# Side-chain swaps in a minibinder against a macro H2A1-like putative phosphatase

The target was a putative phosphatase, described as a C-terminal domain of histone macro H2A1 like protein.

Target sequence: MNIIRGDLIELAKAGIFDVIIHGCNCQCRMGRGIALTIKQQFPEAYAADCQTEIGDRNKLGTFTSVDIDRDGFNFTIVNGYTQFHWQGEGVLADYDAIRSVFRSVKQKFAGKRIGYPKIGAGLAKGDWEIIAAIVESELAGENHTYVEFVSQ

Starting binder: MSELKKEELKEKMNGVFEIVRKFIDKFGLSEKVREAFDNYRDIFDEAFDIIAKKYPENLEQFVENYIEDMLDDLEEIIEEE

This is the structural model for those sequences.
Amino acid sequence: MNIIRGDLIELAKAGIFDVIIHGCNCQCRMGRGIALTIKQQFPEAYAADCQTEIGDRNKLGTFTSVDIDRDGFNFTIVNGYTQFHWQGEGVLADYDAIRSVFRSVKQKFAGKRIGYPKIGAGLAKGDWEIIAAIVESELAGENHTYVEFVSQ
Amino acid sequence: MSELKKEELKEKMNGVFEIVRKFIDKFGLSEKVREAFDNYRDIFDEAFDIIAKKYPENLEQFVENYIEDMLDDLEEIIEEE
Repeated sequence: MNIIRGDLIELAKAGIFDVIIHGCNCQCRMGRGIALTIKQQFPEAYAADCQTEIGDRNKLGTFTSVDIDRDGFNFTIVNGYTQFHWQGEGVLADYDAIRSVFRSVKQKFAGKRIGYPKIGAGLAKGDWEIIAAIVESELAGENHTYVEFVSQ
Repeated sequence: MSELKKEELKEKMNGVFEIVRKFIDKFGLSEKVREAFDNYRDIFDEAFDIIAKKYPENLEQFVENYIEDMLDDLEEIIEEE
């Protein structure tokens, strides 16, 4: 797994990645963490999430995406549906959904430079060692990078 | 979606913003609450326009969800303080 320290959003804006992925709940709510930053800076991605059905469990393991082609930016944002709700007891991250999202991302974005944060391991309470192993398995052979957040 | 319906939805959201602004002012709520509210106001117009253009059938759902999200976030900040 390629690992760099930085800000995933700023690296995408700088042309380091062709595709970035973040975890979304199925409630059309981008309220915290990197999802909030994406909502604020790229309302296109927020709109793509908001056009889906609120609370639809069938979204788990799927994604929506949008191409950003403005202000010198040229990359894709993927809203990966990796948890059902943003609230709950215990682990909110759905490991099967994470696997399905990354498998689908490989199918659609093969050969692209792919960047992602610690999906499912923050507020969703997922085990990053498990999630990282899933990502390595599903993106095997692809150019993919985990960006460990460091504020600038 | 008719232009009248879009105008009604925009006026609905603007009315909610005004009510919330008056509430924040009346009770002297924190700078953190004000900043969160201002962020919601700043994002709305562009997101609304994108939904209205690309996903017009979802525009009412979007406005309703946007209101609920804002109120939930502000309430959470107030309760933490």

All structures and binding effects here were predicted by computation, not measured at the bench.

## Helix 2 and the target surface around Pro43

The first binder mutant, Ile50→Phe with Phe62→Leu, was predicted to be severely damaging relative to the starting design, which served as the reference. Ile50 had rested against target Pro43, Glu44 and Ala47, and Phe62 against target Tyr46 and Cys50. The mutant could not be docked reliably, perhaps because both hydrophobic contacts changed shape.

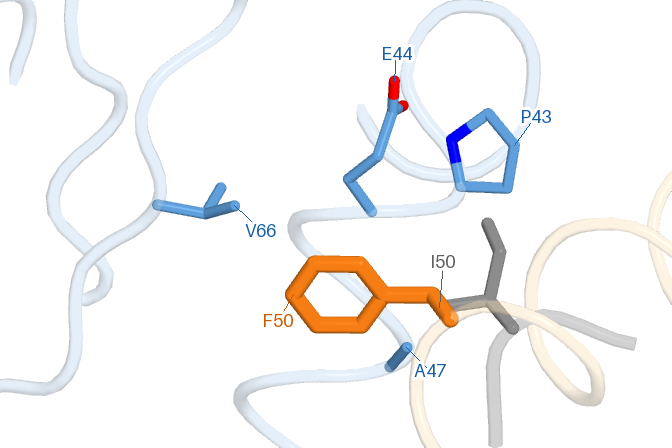
Ile50→Phe near target Pro43, Glu44, Ala47 and Val66, with the old side chain gray, the new orange and target residues blue. Only one of the repeated predictions is pictured each time, with dashes for its possible hydrogen bonds; only those that persist from model to model count as bonds in the text.

Ile43→His alone was also predicted to be very damaging. The isoleucine had lain against target Lys39 and Gln40, and no dependable complex emerged with histidine. A polar ring may have been a poor substitute in this particular setting.

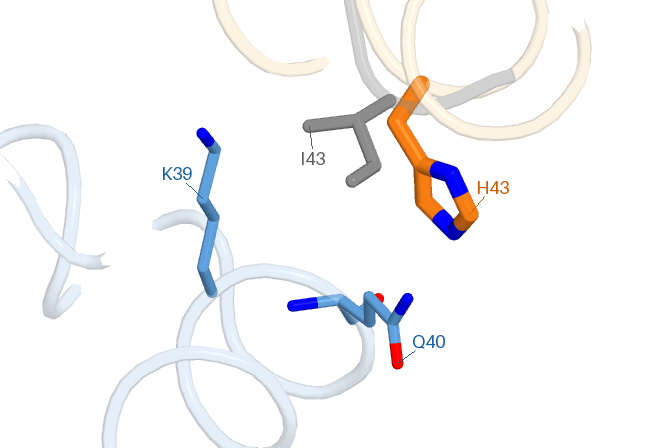
Ile43→His overlaid on the reference pose, beside target Lys39 and Gln40.

Combining Asn39→Tyr, Glu46→Ala, Glu76→Ala and Glu80→Asp was predicted to be highly damaging, leaving the binding mode uncertain. Asn39 had only grazed target Gln40, Glu46 had touched target Pro43, and Glu80 had no stable partner. Removing Glu76's salt bridge to target Arg32 was one plausible cost.

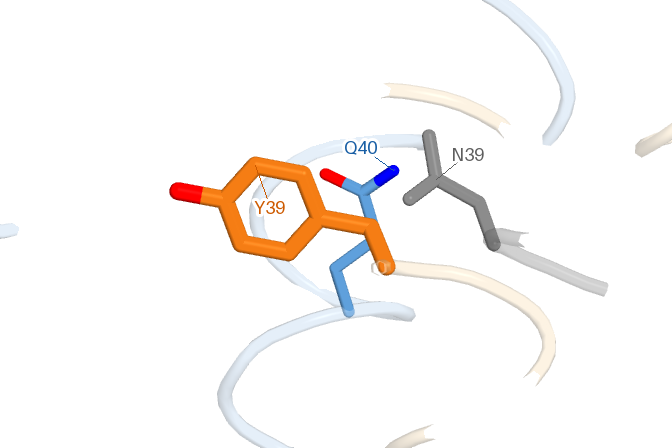
Asn39→Tyr beside target Gln40.

For Glu46→Tyr with Ile51→Trp, the prediction was again strongly damaging. Replacing Glu46 removed a negative charge near target Glu44, yet no convincing pose resulted. Two aromatic rings may have been too bulky, particularly where Ile51 had met target Ala47.

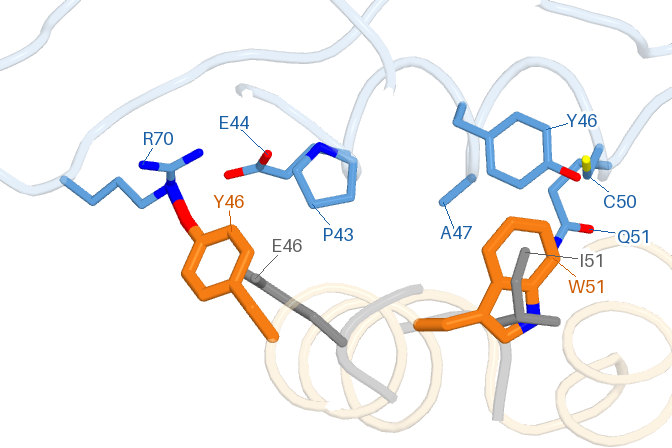
Ile51→Trp and Glu46→Tyr among target Pro43, Glu44, Tyr46, Ala47, Cys50, Gln51 and Arg70.

Glu46→Met plus Asp69→Ser was predicted to be very damaging too. This mutant also removed that possible repulsion, but gave up the acidic side chain lying against target Arg29. Its placement was too uncertain to show which change mattered.

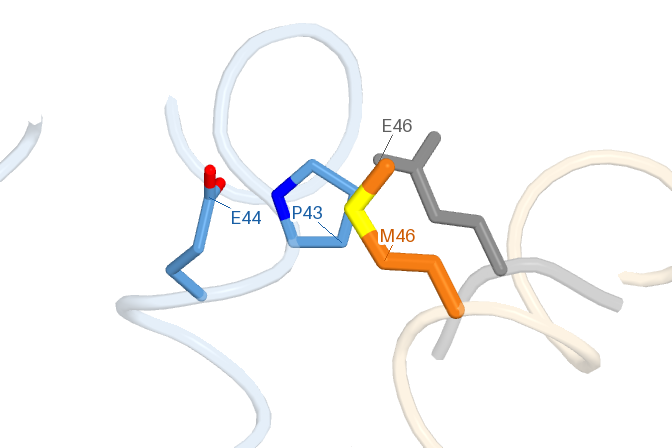
Glu46→Met beside target Pro43 and Glu44.

## Helix 3 and the target loop around Arg29

Together, Glu46→Asp, Asn58→Tyr, Tyr66→His and Asp72→Glu were predicted to be severely damaging, with no trustworthy docking. Asn58 had hydrogen-bonded to the backbone of target Gln51, Tyr66 had leaned on target Tyr46, and Asp72 had paired with target Arg29. Both acidic swaps preserved charge, so altered shape or hydrogen bonding was a likelier explanation.

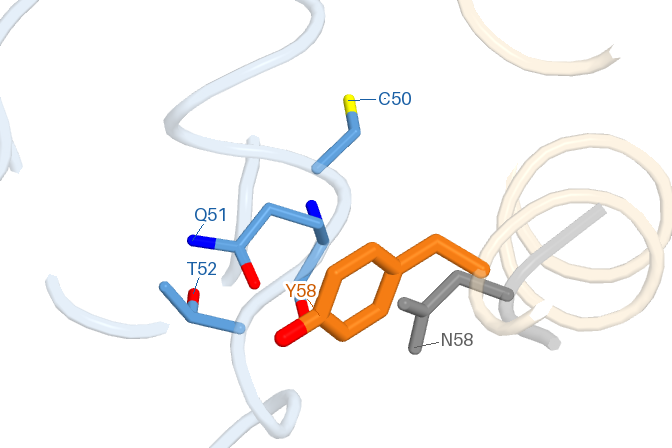
Asn58→Tyr overlaid on the reference pose, near target Cys50, Gln51 and Thr52.

Asn65→Trp with Asp72→Pro was predicted to be heavily damaging and gave no settled pose. Asn65 had hydrogen-bonded to the backbone of target Cys28 and touched target Ile54, a site where tryptophan might not fit. Proline removed the charge facing target Arg29 and probably disturbed helix 3.

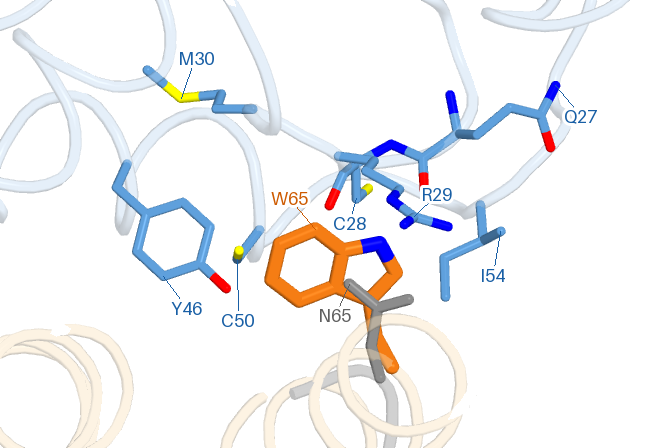
Asn65→Trp overlaid on the reference pose, with target Cys28, Arg29, Tyr46, Cys50 and Ile54.

The mutant carrying Ala47→Lys, Ile50→Val, Tyr66→Pro and Glu76→Asp was likewise predicted to be very damaging. It put a long, charged side chain where alanine had met target Tyr46, and a helix-breaking proline in place of that tyrosine's aromatic partner. The other swaps shortened groups facing target Pro43 and Arg32. Without a credible complex, these effects could not be separated.

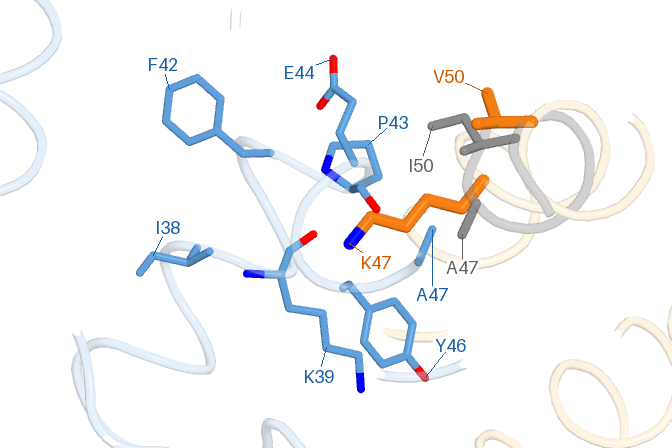
Ala47→Lys and Ile50→Val overlaid on the reference pose, near target Lys39, Pro43, Glu44, Tyr46 and Ala47.

Tyr40→His with Asp69→Glu was predicted to be advantageous and became the reference. His40 only brushed target Lys39, to which Tyr40 had hydrogen-bonded. Glu69 kept the contact with target Arg29 while adding a salt bridge to target Lys39 and a hydrogen bond to target Tyr46. Its extra reach may have outweighed losses that included binder Asp73's salt bridge, though neither swap was tested alone.

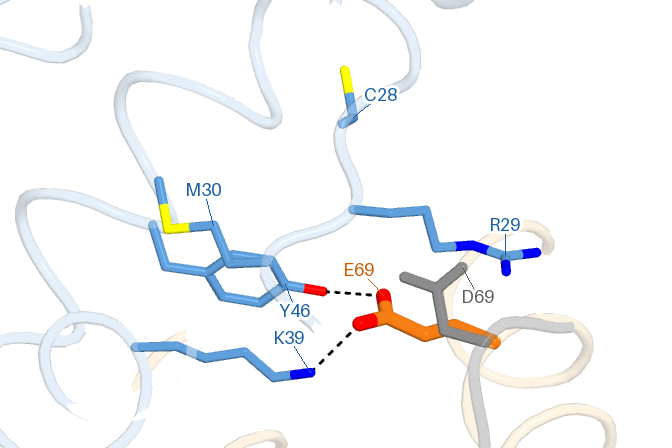
Asp69→Glu among target Cys28, Arg29, Met30, Lys39 and Tyr46.

On that background, Asn65→Leu was predicted to be severely damaging. Asn65 had been touching target Ile54, and the similarly sized leucine yielded no reliable pose. That suggested a need for the polar amide, although this contact alone did not explain it.

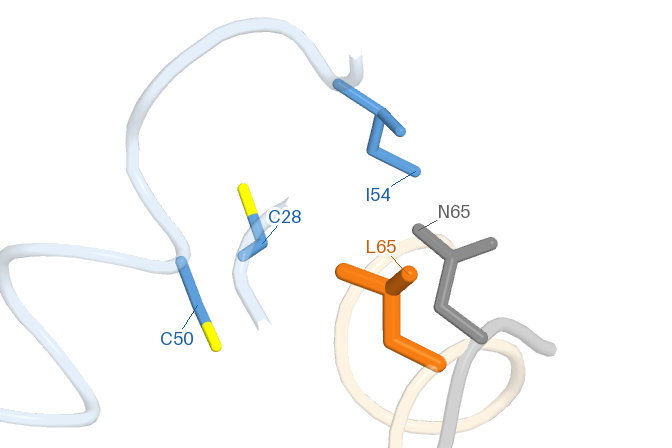
Asn65→Leu near target Cys28, Cys50 and Ile54.

## Both helices and the target face around Tyr46

The single swap Ile51→Val was predicted to be advantageous and was carried forward. Valine still met target Ala47. Elsewhere, binder Asn39 gained a hydrogen bond to target Gln40, and Glu69 settled against target Tyr46 as Ile43 left it. The smaller side chain may have let the helices seat better.

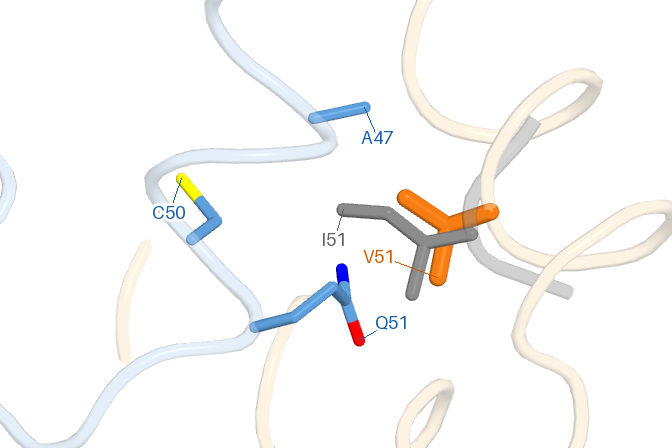
Ile51→Val near target Ala47, Cys50 and Gln51.

Asp73→Glu was predicted to be strongly damaging. Neither residue held a steady contact with the target. Binder Glu69 lost its packing against target Tyr46, and Asn58's hydrogen bond moved to the backbone of target Gln51, but these changes hardly explained so large an effect.

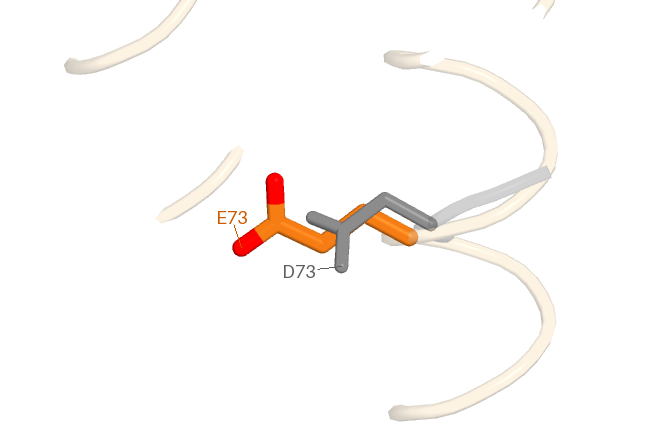
Asp73→Glu, with no target residue close enough to draw.

Tyr66→Leu was predicted to be damaging. Tyrosine had rested on target Tyr46, which leucine scarcely reached. The binder shifted, bringing its Ala47 and Val51 against target Pro43 and breaking Asn39's hydrogen bond. The broad ring probably covered target Tyr46 better.

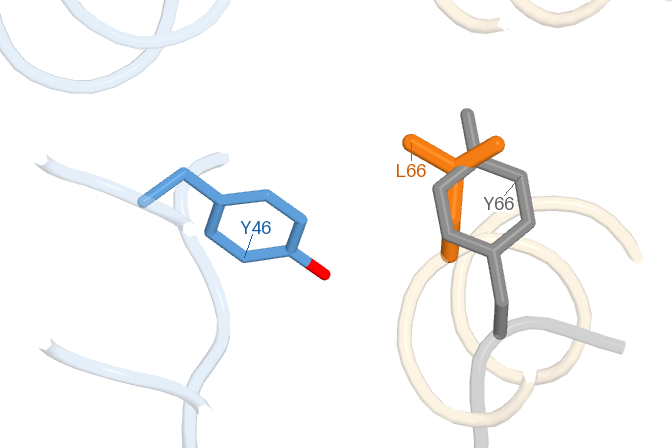
Tyr66→Leu beside target Tyr46.

Pairing Ile43→Tyr with Asp72→Leu was predicted to be highly damaging. In a shifted pose, Tyr43 retained contact with target Lys39 and Gln40 and added a hydrogen bond to that lysine's backbone. Leu72 touched target Arg29 but could not form a salt bridge, possibly the greater loss.

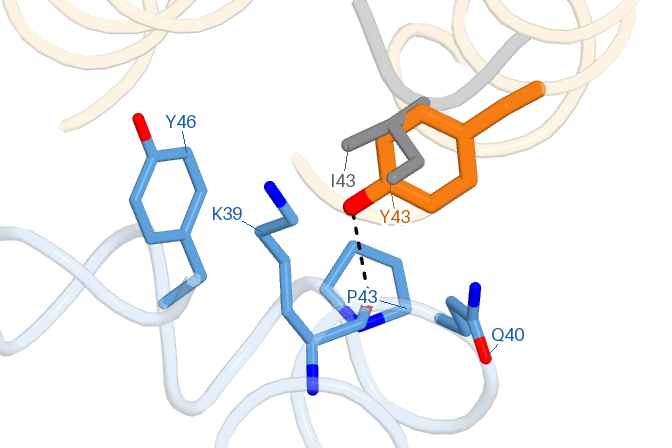
Ile43→Tyr near target Lys39, Gln40, Pro43 and Tyr46.

## The connecting loop and the helices on either side

Ile43→His, Ala47→Gly, Tyr55→Met and Gln61→Ala together were predicted to be advantageous, giving a new reference in a shifted pose. Tyr55 had touched target Ala47 and Gln51, whereas flexible Met55 spread over target Glu44, Ala47, Ala48 and Val66. Ala61 met target Cys50 and Gln51, where glutamine had lacked a stable partner. Gly47 gave up target Tyr46, and His43 kept only target Gln40.

Smaller side chains may have allowed this reseating, which also brought binder Ile50 and Lys54 against target Arg70. No single swap could be credited, and the earlier result for Ile43→His suggested that its effect depended on context.

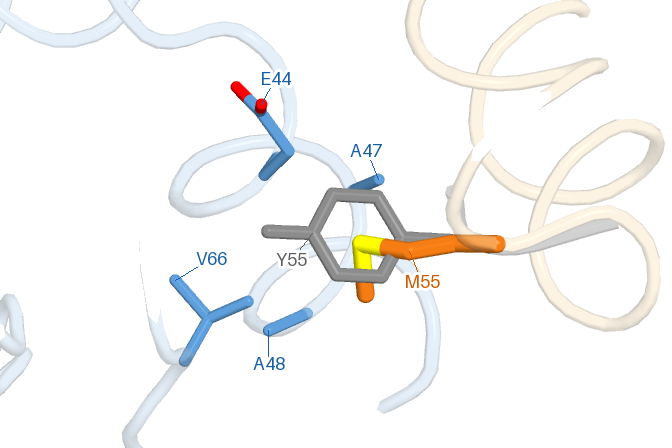
Tyr55→Met with the old binder overlaid on the new pose, among target Glu44, Ala47, Ala48 and Val66.

His43→Leu with Glu69→Asp was predicted to be damaging. Leu43 preserved the contact with target Gln40. Asp69 still bonded to target Lys39 and Tyr46, but lost glutamate's contact with target Arg29 and its hydrogen bonds to the backbone of target Met30 and Gly31. The shorter acid was the likelier cause.

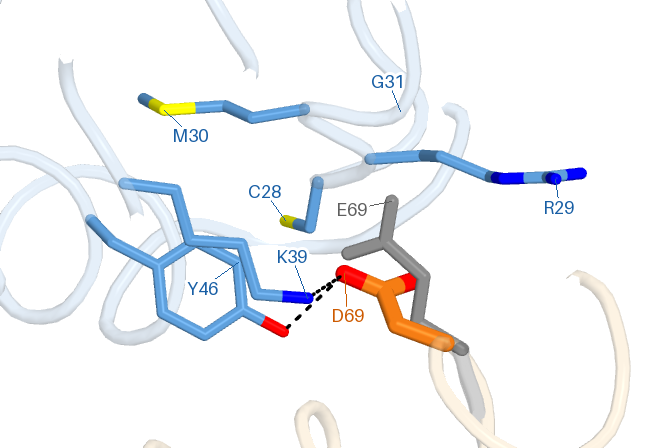
Glu69→Asp among target Cys28, Arg29, Met30, Gly31, Lys39 and Tyr46.

## What this target wanted

The best design carried Tyr40→His, Ile43→His, Ala47→Gly, Ile51→Val, Tyr55→Met, Gln61→Ala and Asp69→Glu. It was predicted to be far better than the start, with a confidently modelled interface.

Final binder: MSELKKEELKEKMNGVFEIVRKFIDKFGLSEKVREAFDNHRDHFDEGFDIVAKKMPENLEAFVENYIEEMLDDLEEIIEEE

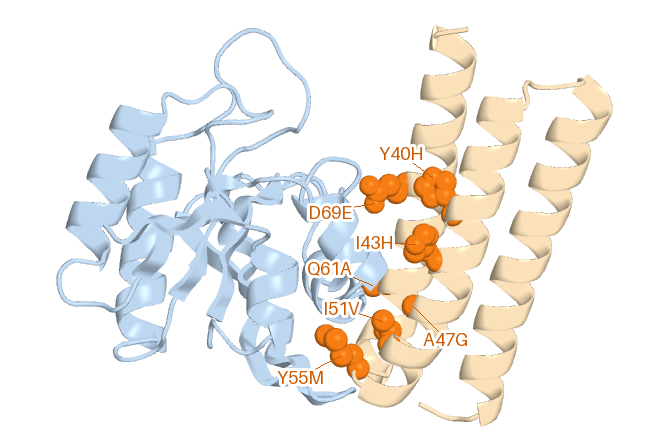
The final complex, with the target pale blue, the binder pale orange and changed side chains as orange spheres.

The predictions favored acidic residues facing the target's basic patch: binder Glu69 reaching target Lys39 and the neighboring loop backbone, Asp72 at target Arg29, and Glu76 at target Arg32. Around target Tyr46, they favored aromatic Phe62 and Tyr66 on the binder. Binder Asn58 and Asn65 supplied small amides that hydrogen-bonded to the target backbone.

Over target Pro43 to Gln51, the favored binder residues were compact or flexible and nonpolar: Ile50, Val51, Met55 and Ala61. The predictions argued against leucine at 65 or 66 and glutamate at 73. Helical prolines, added aromatic bulk and removal of the acids facing the target's arginines also looked best avoided, though that evidence came only from combined swaps.